Sequence changes in an antibody Fv against a Burkholderiales helix-turn-helix transcriptional regulator

Target sequence: MEKVLVTASEAAAMLSMGRSTFFRKVTQGDLPQPVKFGGVTRWRVDDIRAVGQASQPTMPSTHDAEADIAHGCTQP

Starting Fv sequence: VH: EVQLVQSGAEVKKPGSSVKVSCKASGGTFSNYVISWVRQAPGQGLEWMGVIYVLLGETDYAQKFQGRVTITADESTSTAYMELSSLRSEDTAVYYCARNNTSSSTRGIDYWGQGTLVTVSS VL: NFMLTQPHSVSESPGKTVTISCTRSSGSIGSNSVQWYQQRPGSAPTTVIYRNSYRRSGVPDRFSGSIDSSSNSASLTISGLKTEDEADYYCQSSESGSDPLVFGGGTKLTVL

Here is the predicted structure of the unmutated complex.
């Protein structure tokens, strides 16, 4: 049975990243936003798969560096 | 600008619980990542845990696992830290703090003013 | 798991330069960013350095940060010391993929 929704842990595993890294990247807007309903937070499987298909410099496992430094501590 | 304003000082008895609030302003609260850090008198800084507000996901330092609960209420832009089964060694100033959300920085960019919690019989 | 070790205290005269060290016990100092926080007596900490060497807005340029892979350490350097620099200073780092923030033990800076 193919899932249509996955948990944060399942989504992170699909992208070969740790849970904490996944949370940070979603919060930053670098990964698909979740759907929320009934007190649960889930991701659409197709949105997670599309991350791999869009394989630009945004691949999560290698891009923790440098992109976000510009004004991080100096602006509201 | 980002501000974190905490609830006032508390005096508690051993065995009780305390719940400290942290009201945020100056940004989109749902995007905040909030750590709680405490400091015993004359001691250093100790990380207790974090909440990713957007996700409702938390992680706790092993030392506090089972005693600490961190929550957030998006409707009031307020994070909470509750510490149960208080002991005298829990006497400390408790800070809420916003984690920098950039992928390259794993630190804090804004600190609350601190909340003194005194645990005494 | 790693620790960050700082000297307990340092002191220096006004106008001089002080360096506060922060040594990482395991793993490379360069594997994750180092932050520095200043805490004046009775106040909350404030962030002064992030990502090893970047000053937060409003922090004087006499504050600088660096890392040294050979000693596996970070340093906070304050030149032209002023009495208002008297504070506790904490370094902080982390592990990739992990939520805990690890703080050094803190250094009390006295300006005599």
């Amino acid at each position: 049975m193919e899932k249509v929704l996955v948990t944060a842990s399942e989504a992170a595993a699909m992208l070969s990243m740790g849970r904490s890294t996944f949370f940070r990247k979603v919060t930053q807007g670098d990964l698909p936003q979740p759907v929320k309903f009934g007190g649960v937070t889930r991701w659409r499987v197709d949105d997670i798969r599309a991350v791999g298909q869009a394989s630009q410099p945004t691949m999560p496992s290698t891009h923790d560096a440098e992109a976000d430094i510009a004004h991080g501590c100096t602006q509201p | 600008e980002v501000q974190l304003v905490q609830s006032g000082a508390e005096v508690k008895k051993p065995g009780s619980s305390v719940k400290v609030s942290c009201k945020a302003s100056g940004g989109t609260f749902s995007n905040y990542v909030i750590s709680w850090v405490r400091q015993a008198p004359g001691q250093g800084l100790e990380w207790m845990g974090v909440i990713y507000v957007l996700l409702g996901e938390t992680d706790y330092a092993q030392k506090f696992q089972g005693r600490v609960t961190i929550t957030a209420d998006e409707s009031t832009s307020t994070a909470y830290m509750e510490l149960s089964s208080l002991r005298s060694e829990d006497t400390a100033v408790y800070y809420c703090a916003r984690n920098n959300t950039s992928s390259s920085t794993r630190g804090i960019d804004y600190w609350g003013q601190g909340t003194l919690v005194t645990v005494s019989s | 798991n790693f620790m960050l070790t700082q000297p307990h205290s340092v002191s220096e005269s006004p106008g001089k330069t002080v360096t506060i060290s922060c040594t990482r016990s395991s793993g490379s100092i360069g594997s994750n960013s180092v932050q520095w926080y200043q805490q004046r007596p009775g106040s909350a900490p404030t962030t002064v350095i992030y990502r090893n060497s970047y000053r937060r807005s409003g922090v004087p340029d006499r504050f600088s940060g660096s890392i040294d892979s050979s000693s596996n350490s970070a340093s906070l350097t304050i030149s032209g010391l002023k009495t208002e620099d008297e504070a506790d200073y904490y370094c902080q780092s982390s592990e990739s993929g992990s939520d805990p923030l690890v703080f050094g033990g803190g250094t009390k800076l006295t300006v005599l």

The site on this helix-turn-helix regulator centres on a helix bearing Arg19, Ser20, Phe23, Arg24, Val26, Thr27 and Gln28, with Lys36 and Trp43 on nearby strands. In the starting design, heavy CDR-H2 covers Phe23, Val26 and Trp43, while CDR-H3 lies against Arg24, Thr27 and Gln28. Heavy Glu57 and Glu74 form salt bridges with target Arg19 and Lys36, respectively. The light chain reaches target Ser20 and the target's C-terminal region.

All structures and binding outcomes described here are computed, not measured. Antibody residues are marked heavy or light and numbered sequentially along each chain. Each step is compared with the parent sequence, the best design up to that point.

1. With heavy p.Asn31Lys + p.Gly56Asp, the Fv is predicted to bind better, and both changes are kept. Heavy residue 31 only grazes target Thr27 before and after, and heavy residue 56 has no lasting contact in either form. Nearby, heavy Thr58 gains a backbone hydrogen bond with target Arg19. The benefit may therefore be indirect, and it cannot be assigned to either change alone.

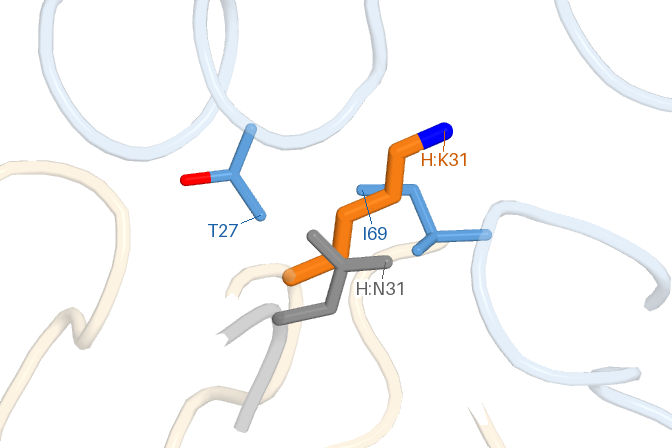
Heavy p.Asn31Lys, with the old side chain in gray, the new one in orange, and target Thr27 and Ile69 in blue. Each close-up shows one of several predicted models, with close polar atoms joined by dashes; the text goes by what most predictions agree on, which may be fewer bonds.

2. Heavy p.Leu55Val gives a far better predicted binder, which becomes the parent sequence. At this CDR-H2 position, leucine touches target Phe23, Val26, Pro34 and Trp43, and valine retains all but Pro34. Heavy Val53 gains a backbone hydrogen bond with target Lys36, while heavy Leu54 and Glu57 settle against target Val26 and Ala8, respectively. The shorter side chain probably lets the loop sit closer to this hydrophobic patch.

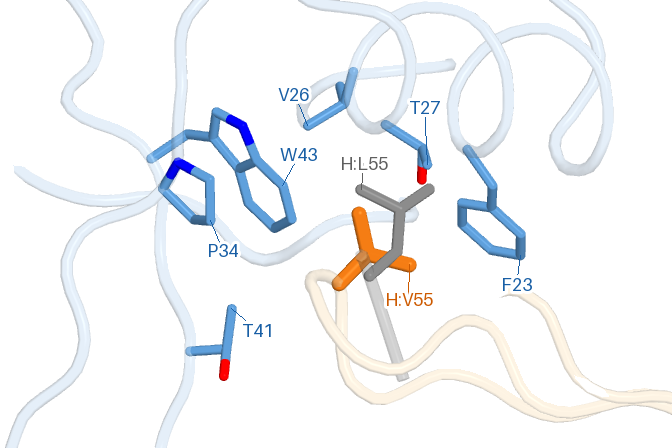
Heavy p.Leu55Val with target Phe23, Val26, Pro34 and Trp43.

3. Heavy p.Val55Trp + light p.Tyr54Asn is predicted to bind far worse and is set aside. No reliable pose is obtained. Light Tyr54, in CDR-L2, has no stable target contact in the parent sequence, whereas heavy Val55 rests on target Phe23, Val26 and Trp43. Crowding by the large indole ring is thus the likelier cause, although it is not isolated.

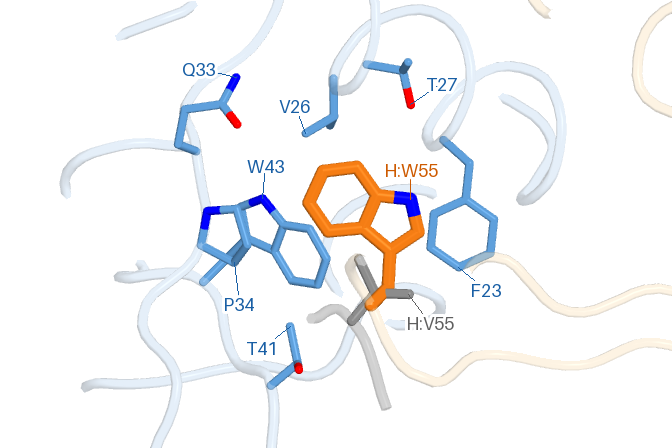
Heavy p.Val55Trp with target Phe23, Val26, Gln33, Pro34 and Trp43.

4. Heavy p.Val55Leu + p.Asn100Ala yields a much poorer predicted binder, so the parent sequence stands. Leucine meets the same target residues as valine, but the pose shifts, removing the bond from heavy Val53 to target Lys36 and the packing of heavy Thr101 against target Thr27. Heavy residue 100 makes no persistent contact in either form. The result fits the preference for valine in step 2, though alanine may contribute.

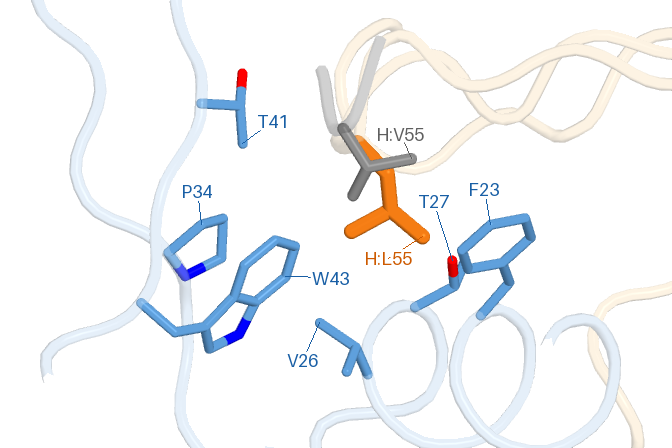
Heavy p.Val55Leu beside target Phe23, Val26, Pro34 and Trp43.

5. The variant carrying heavy p.Val55Trp + light p.Ser53Ile is predicted to bind far worse and is dropped. It cannot be placed on the target with confidence. Light Ser53 has no regular contact to lose, and the change shared with step 3 again suggests that tryptophan is too bulky for the space beside target Phe23 and Trp43.

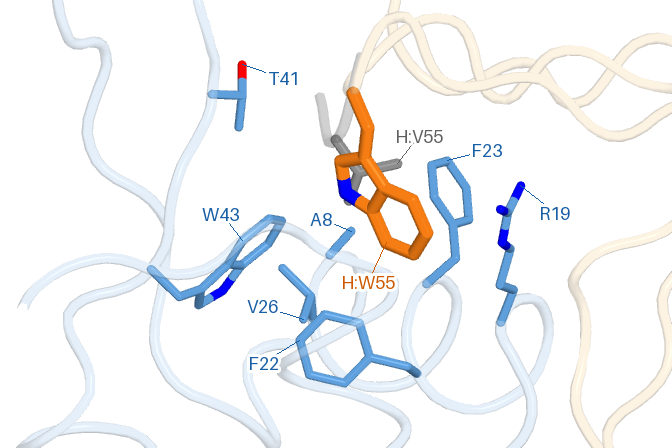
Heavy p.Val55Trp with target Ala8, Arg19, Phe23, Val26 and Trp43.

6. Heavy p.Tyr52Ile makes the Fv a far poorer predicted binder and is not retained. The CDR-H2 tyrosine lies against target Phe23 and Arg24, while the isoleucine variant has no dependable pose. An aromatic ring offers a broad face to both phenylalanine and arginine, which a branched aliphatic group probably cannot replace.

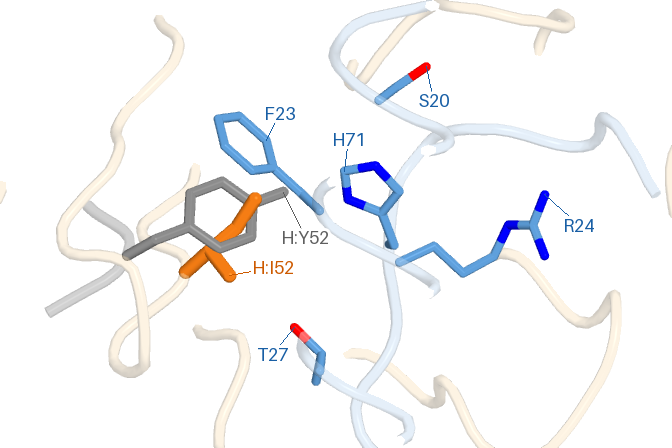
Heavy p.Tyr52Ile with target Ser20, Phe23, Arg24 and Thr27.

7. After heavy p.Leu54Phe, the Fv is predicted to bind worse, and leucine stays. Phenylalanine preserves the contact with target Val26 and the backbone bond with Lys36, but exchanges Pro34 for Thr27 and Gln33. The pose shifts and new contacts appear, including a hydrogen bond from heavy Arg106 to target Ser20. These apparently fail to offset the separation of heavy Tyr52 from target Arg24, and of heavy Val53 and Glu74 from target Lys36.

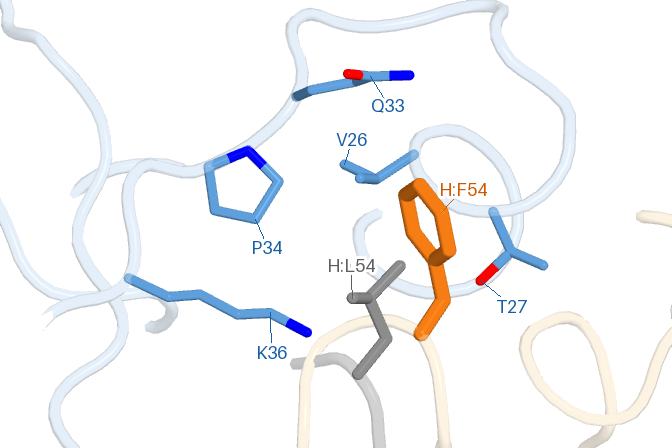
Heavy p.Leu54Phe among target Val26, Thr27, Gln33, Pro34 and Lys36.

8. Heavy p.Leu54Thr + p.Thr101Tyr is predicted to bind about as well as the parent sequence, which is retained. Heavy Thr54 trades target Pro34 for Thr27, keeping Val26 and the backbone bond with Lys36. Heavy Tyr101, in CDR-H3, maintains its contacts with target Thr27 and Gln28 and also reaches His71. Both changes may be tolerated, or their effects may cancel.

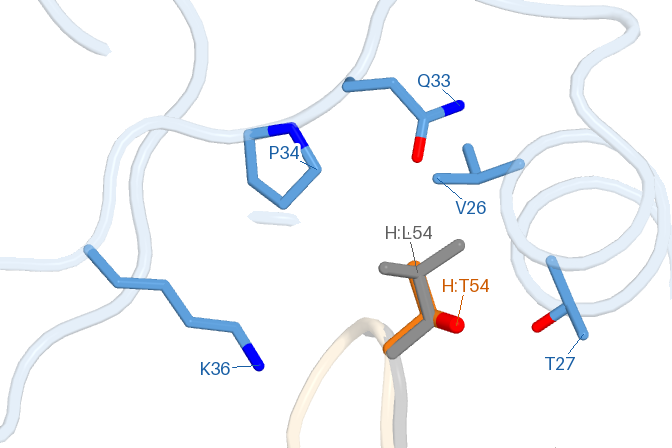
Heavy p.Leu54Thr near target Val26, Thr27, Pro34 and Lys36, with the old binder laid onto the new pose.

9. Heavy p.Thr101Val + p.Ser103Gly produces a better predicted binder and the new parent sequence. Heavy Val101 loses the packing against target Thr27 but keeps the backbone bond with Gln28. Where heavy Ser103 only brushes target Gln28, glycine forms backbone hydrogen bonds with both Arg24 and Gln28. The pose shifts, and heavy Arg106 gains a hydrogen bond to target Ser20. Glycine's flexibility may help CDR-H3 follow the helix, but neither change is tested alone.

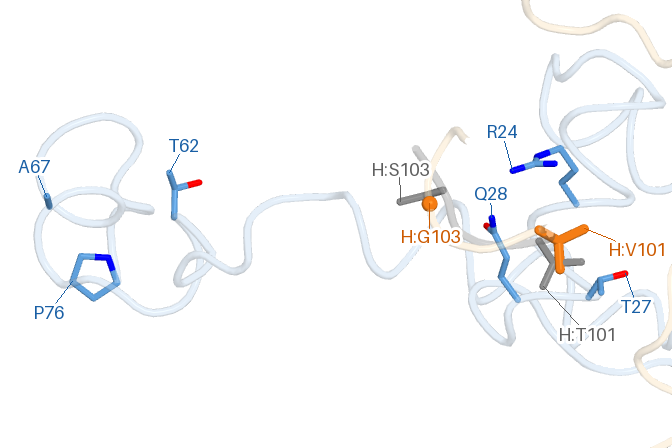
Heavy p.Thr101Val + p.Ser103Gly with target Arg24, Thr27 and Gln28.

10. With heavy p.Tyr52Asn + light p.Asp99Thr, the Fv is predicted to bind far worse, and neither change is kept. In the parent sequence, heavy Tyr52 covers target Phe23 and Arg24, and light Asp99, in CDR-L3, hydrogen-bonds to target Ser20. The variant has no trustworthy pose, and the loss of either interaction could be responsible.

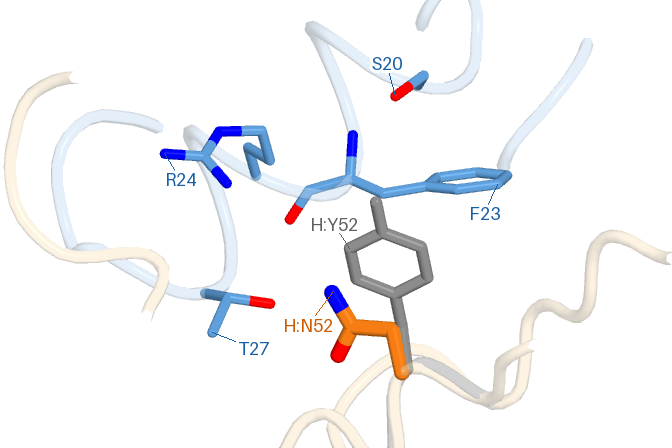
Heavy p.Tyr52Asn near target Ser20, Phe23 and Arg24, with the variant laid onto the earlier design's pose.

11. Heavy p.Tyr52Asn + light p.Asp99Val is a far poorer predicted binder and is discarded. Its placement is also uncertain. Valine has no side-chain group to hydrogen-bond with target Ser20, but polar threonine fares similarly in step 10. Together with step 6, this suggests that losing the heavy Tyr52 ring may be enough to explain both results.

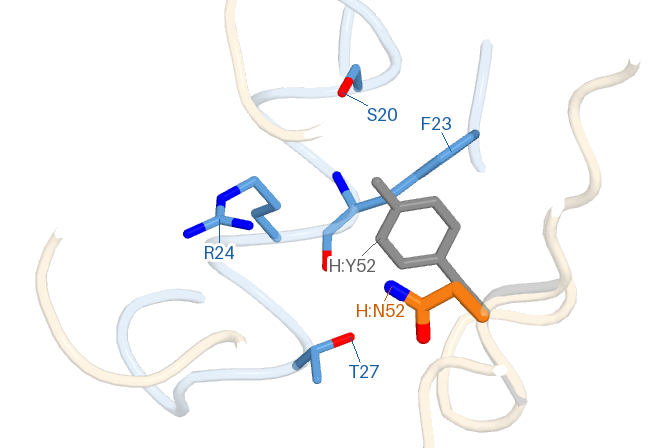
Heavy p.Tyr52Asn overlaid on the earlier design's pose, with target Ser20, Phe23, Arg24 and Thr27.

12. The combination heavy p.Tyr52Asn + p.Val55Leu is predicted to bind much worse and is not carried forward. The Fv adopts a different pose. Heavy residue 52 leaves target Phe23 and Arg24, instead touching Thr27 and hydrogen-bonding to Gln33 and the Val26 backbone. Heavy residue 55 swaps target Trp43 for Pro34. The new polar contacts seem a poor substitute for the original packing.

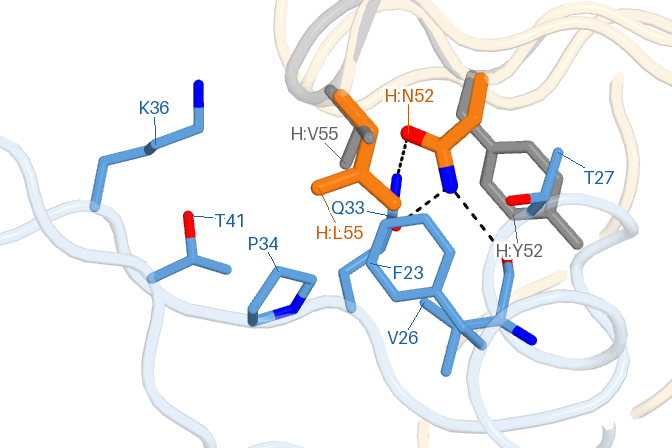
Heavy p.Tyr52Asn + p.Val55Leu near target Phe23, Val26, Thr27, Gln33 and Pro34, with the old binder laid onto the new pose.

13. Heavy p.Ser104Tyr gives a poorer predicted binder, so serine remains. The serine scarcely reaches target Arg24, whereas tyrosine leans on target Asp64, outside the main site. In the shifted pose heavy Val101 meets target Thr27, but the hydrogen bonds from heavy Gly103 to target Arg24 and from heavy Arg106 to target Ser20 disappear. The large ring may pull CDR-H3 out of alignment with the helix.

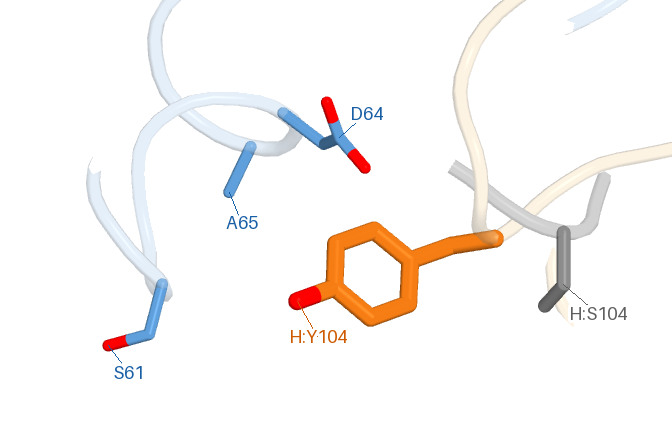
Heavy p.Ser104Tyr near target Ser61, Asp64 and Ala65, with the old binder superposed on the new pose.

14. With heavy p.Val55Ile, the Fv is predicted to bind worse, and valine is kept. Both residues touch target Phe23, Val26 and Trp43, so the contacts alone do not explain the difference. A shift in pose suggests that even one extra carbon is hard to accommodate.

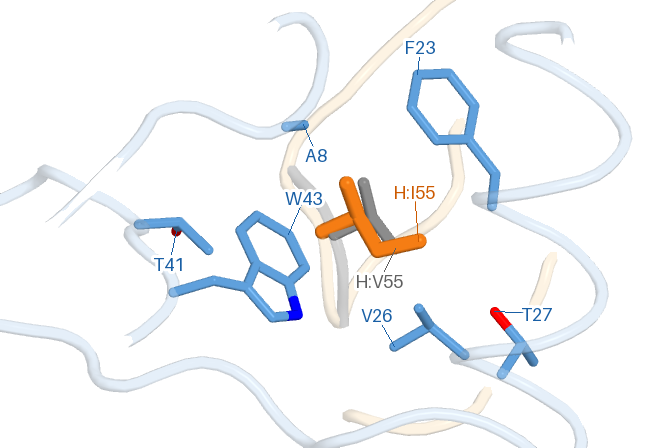
Heavy p.Val55Ile near target Phe23, Val26 and Trp43, with the old binder laid onto the new pose.

15. Heavy p.Tyr52Ile + light p.Ser98Asn results in a far poorer predicted binder, leaving the parent sequence unchanged. No reliable pose emerges. Light Ser98 only skims target Ser20, and the heavy change has a similarly large effect alone in step 6, so lost packing against target Phe23 and Arg24 is the probable cause.

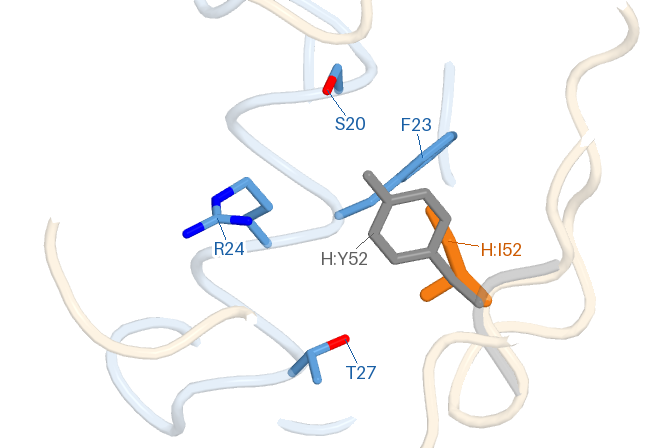
Heavy p.Tyr52Ile overlaid on the earlier design's pose, with target Ser20, Phe23, Arg24 and Thr27.

16. Heavy p.Val55Leu + p.Arg106Gln is predicted to bind far worse and is not adopted. Glutamine stays against target Arg24 and removes a close pairing of positive charges, but loses the hydrogen bond to target Ser20. Leucine keeps valine's partners, yet the pose shifts, parting heavy Leu54 from target Val26 and breaking the bond from heavy Gly103 to target Arg24. Since leucine is already disfavored in step 2, glutamine's own effect is unresolved.

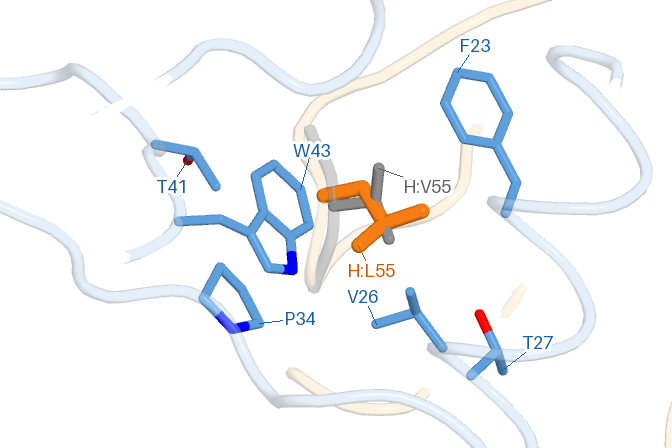
Heavy p.Val55Leu near target Phe23, Val26, Pro34 and Trp43, with the old binder superposed on the new pose.

The best design is that of step 9, carrying heavy p.Asn31Lys + p.Leu55Val + p.Gly56Asp + p.Thr101Val + p.Ser103Gly and an unchanged light chain. It is predicted to bind far better than the start, and its interface is modelled with confidence.

Final Fv sequence: VH: EVQLVQSGAEVKKPGSSVKVSCKASGGTFSKYVISWVRQAPGQGLEWMGVIYVLVDETDYAQKFQGRVTITADESTSTAYMELSSLRSEDTAVYYCARNNVSGSTRGIDYWGQGTLVTVSS VL: NFMLTQPHSVSESPGKTVTISCTRSSGSIGSNSVQWYQQRPGSAPTTVIYRNSYRRSGVPDRFSGSIDSSSNSASLTISGLKTEDEADYYCQSSESGSDPLVFGGGTKLTVL

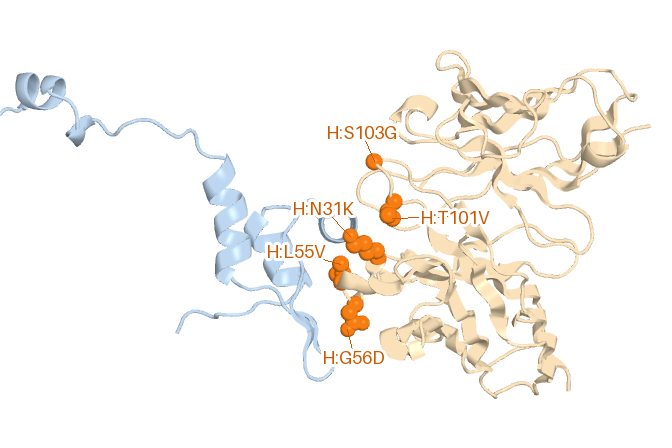
The whole final complex, with the target in pale blue, the binder in pale orange and the side chains that differ from the start as orange spheres.

The predictions favor a closely fitting CDR-H2, with tyrosine at heavy 52 against target Phe23 and Arg24, and compact, hydrophobic valine at heavy 55 against target Phe23, Val26 and Trp43. At heavy 54, leucine is preferred to phenylalanine. They also favor a CDR-H3 that makes backbone hydrogen bonds with target Arg24 and Gln28, as with heavy Val101 and Gly103 together. Around this core, the best model pairs acidic heavy Glu57 and Glu74 with target Arg19 and Lys36, and polar heavy Arg106 and light Asp99 with target Ser20, although none of these is varied alone. The changes to avoid, on these predictions, are loss of the ring at heavy 52, side chains larger than valine at heavy 55, and bulky aromatics at heavy 54 or 104, which gain peripheral contacts while disturbing central ones.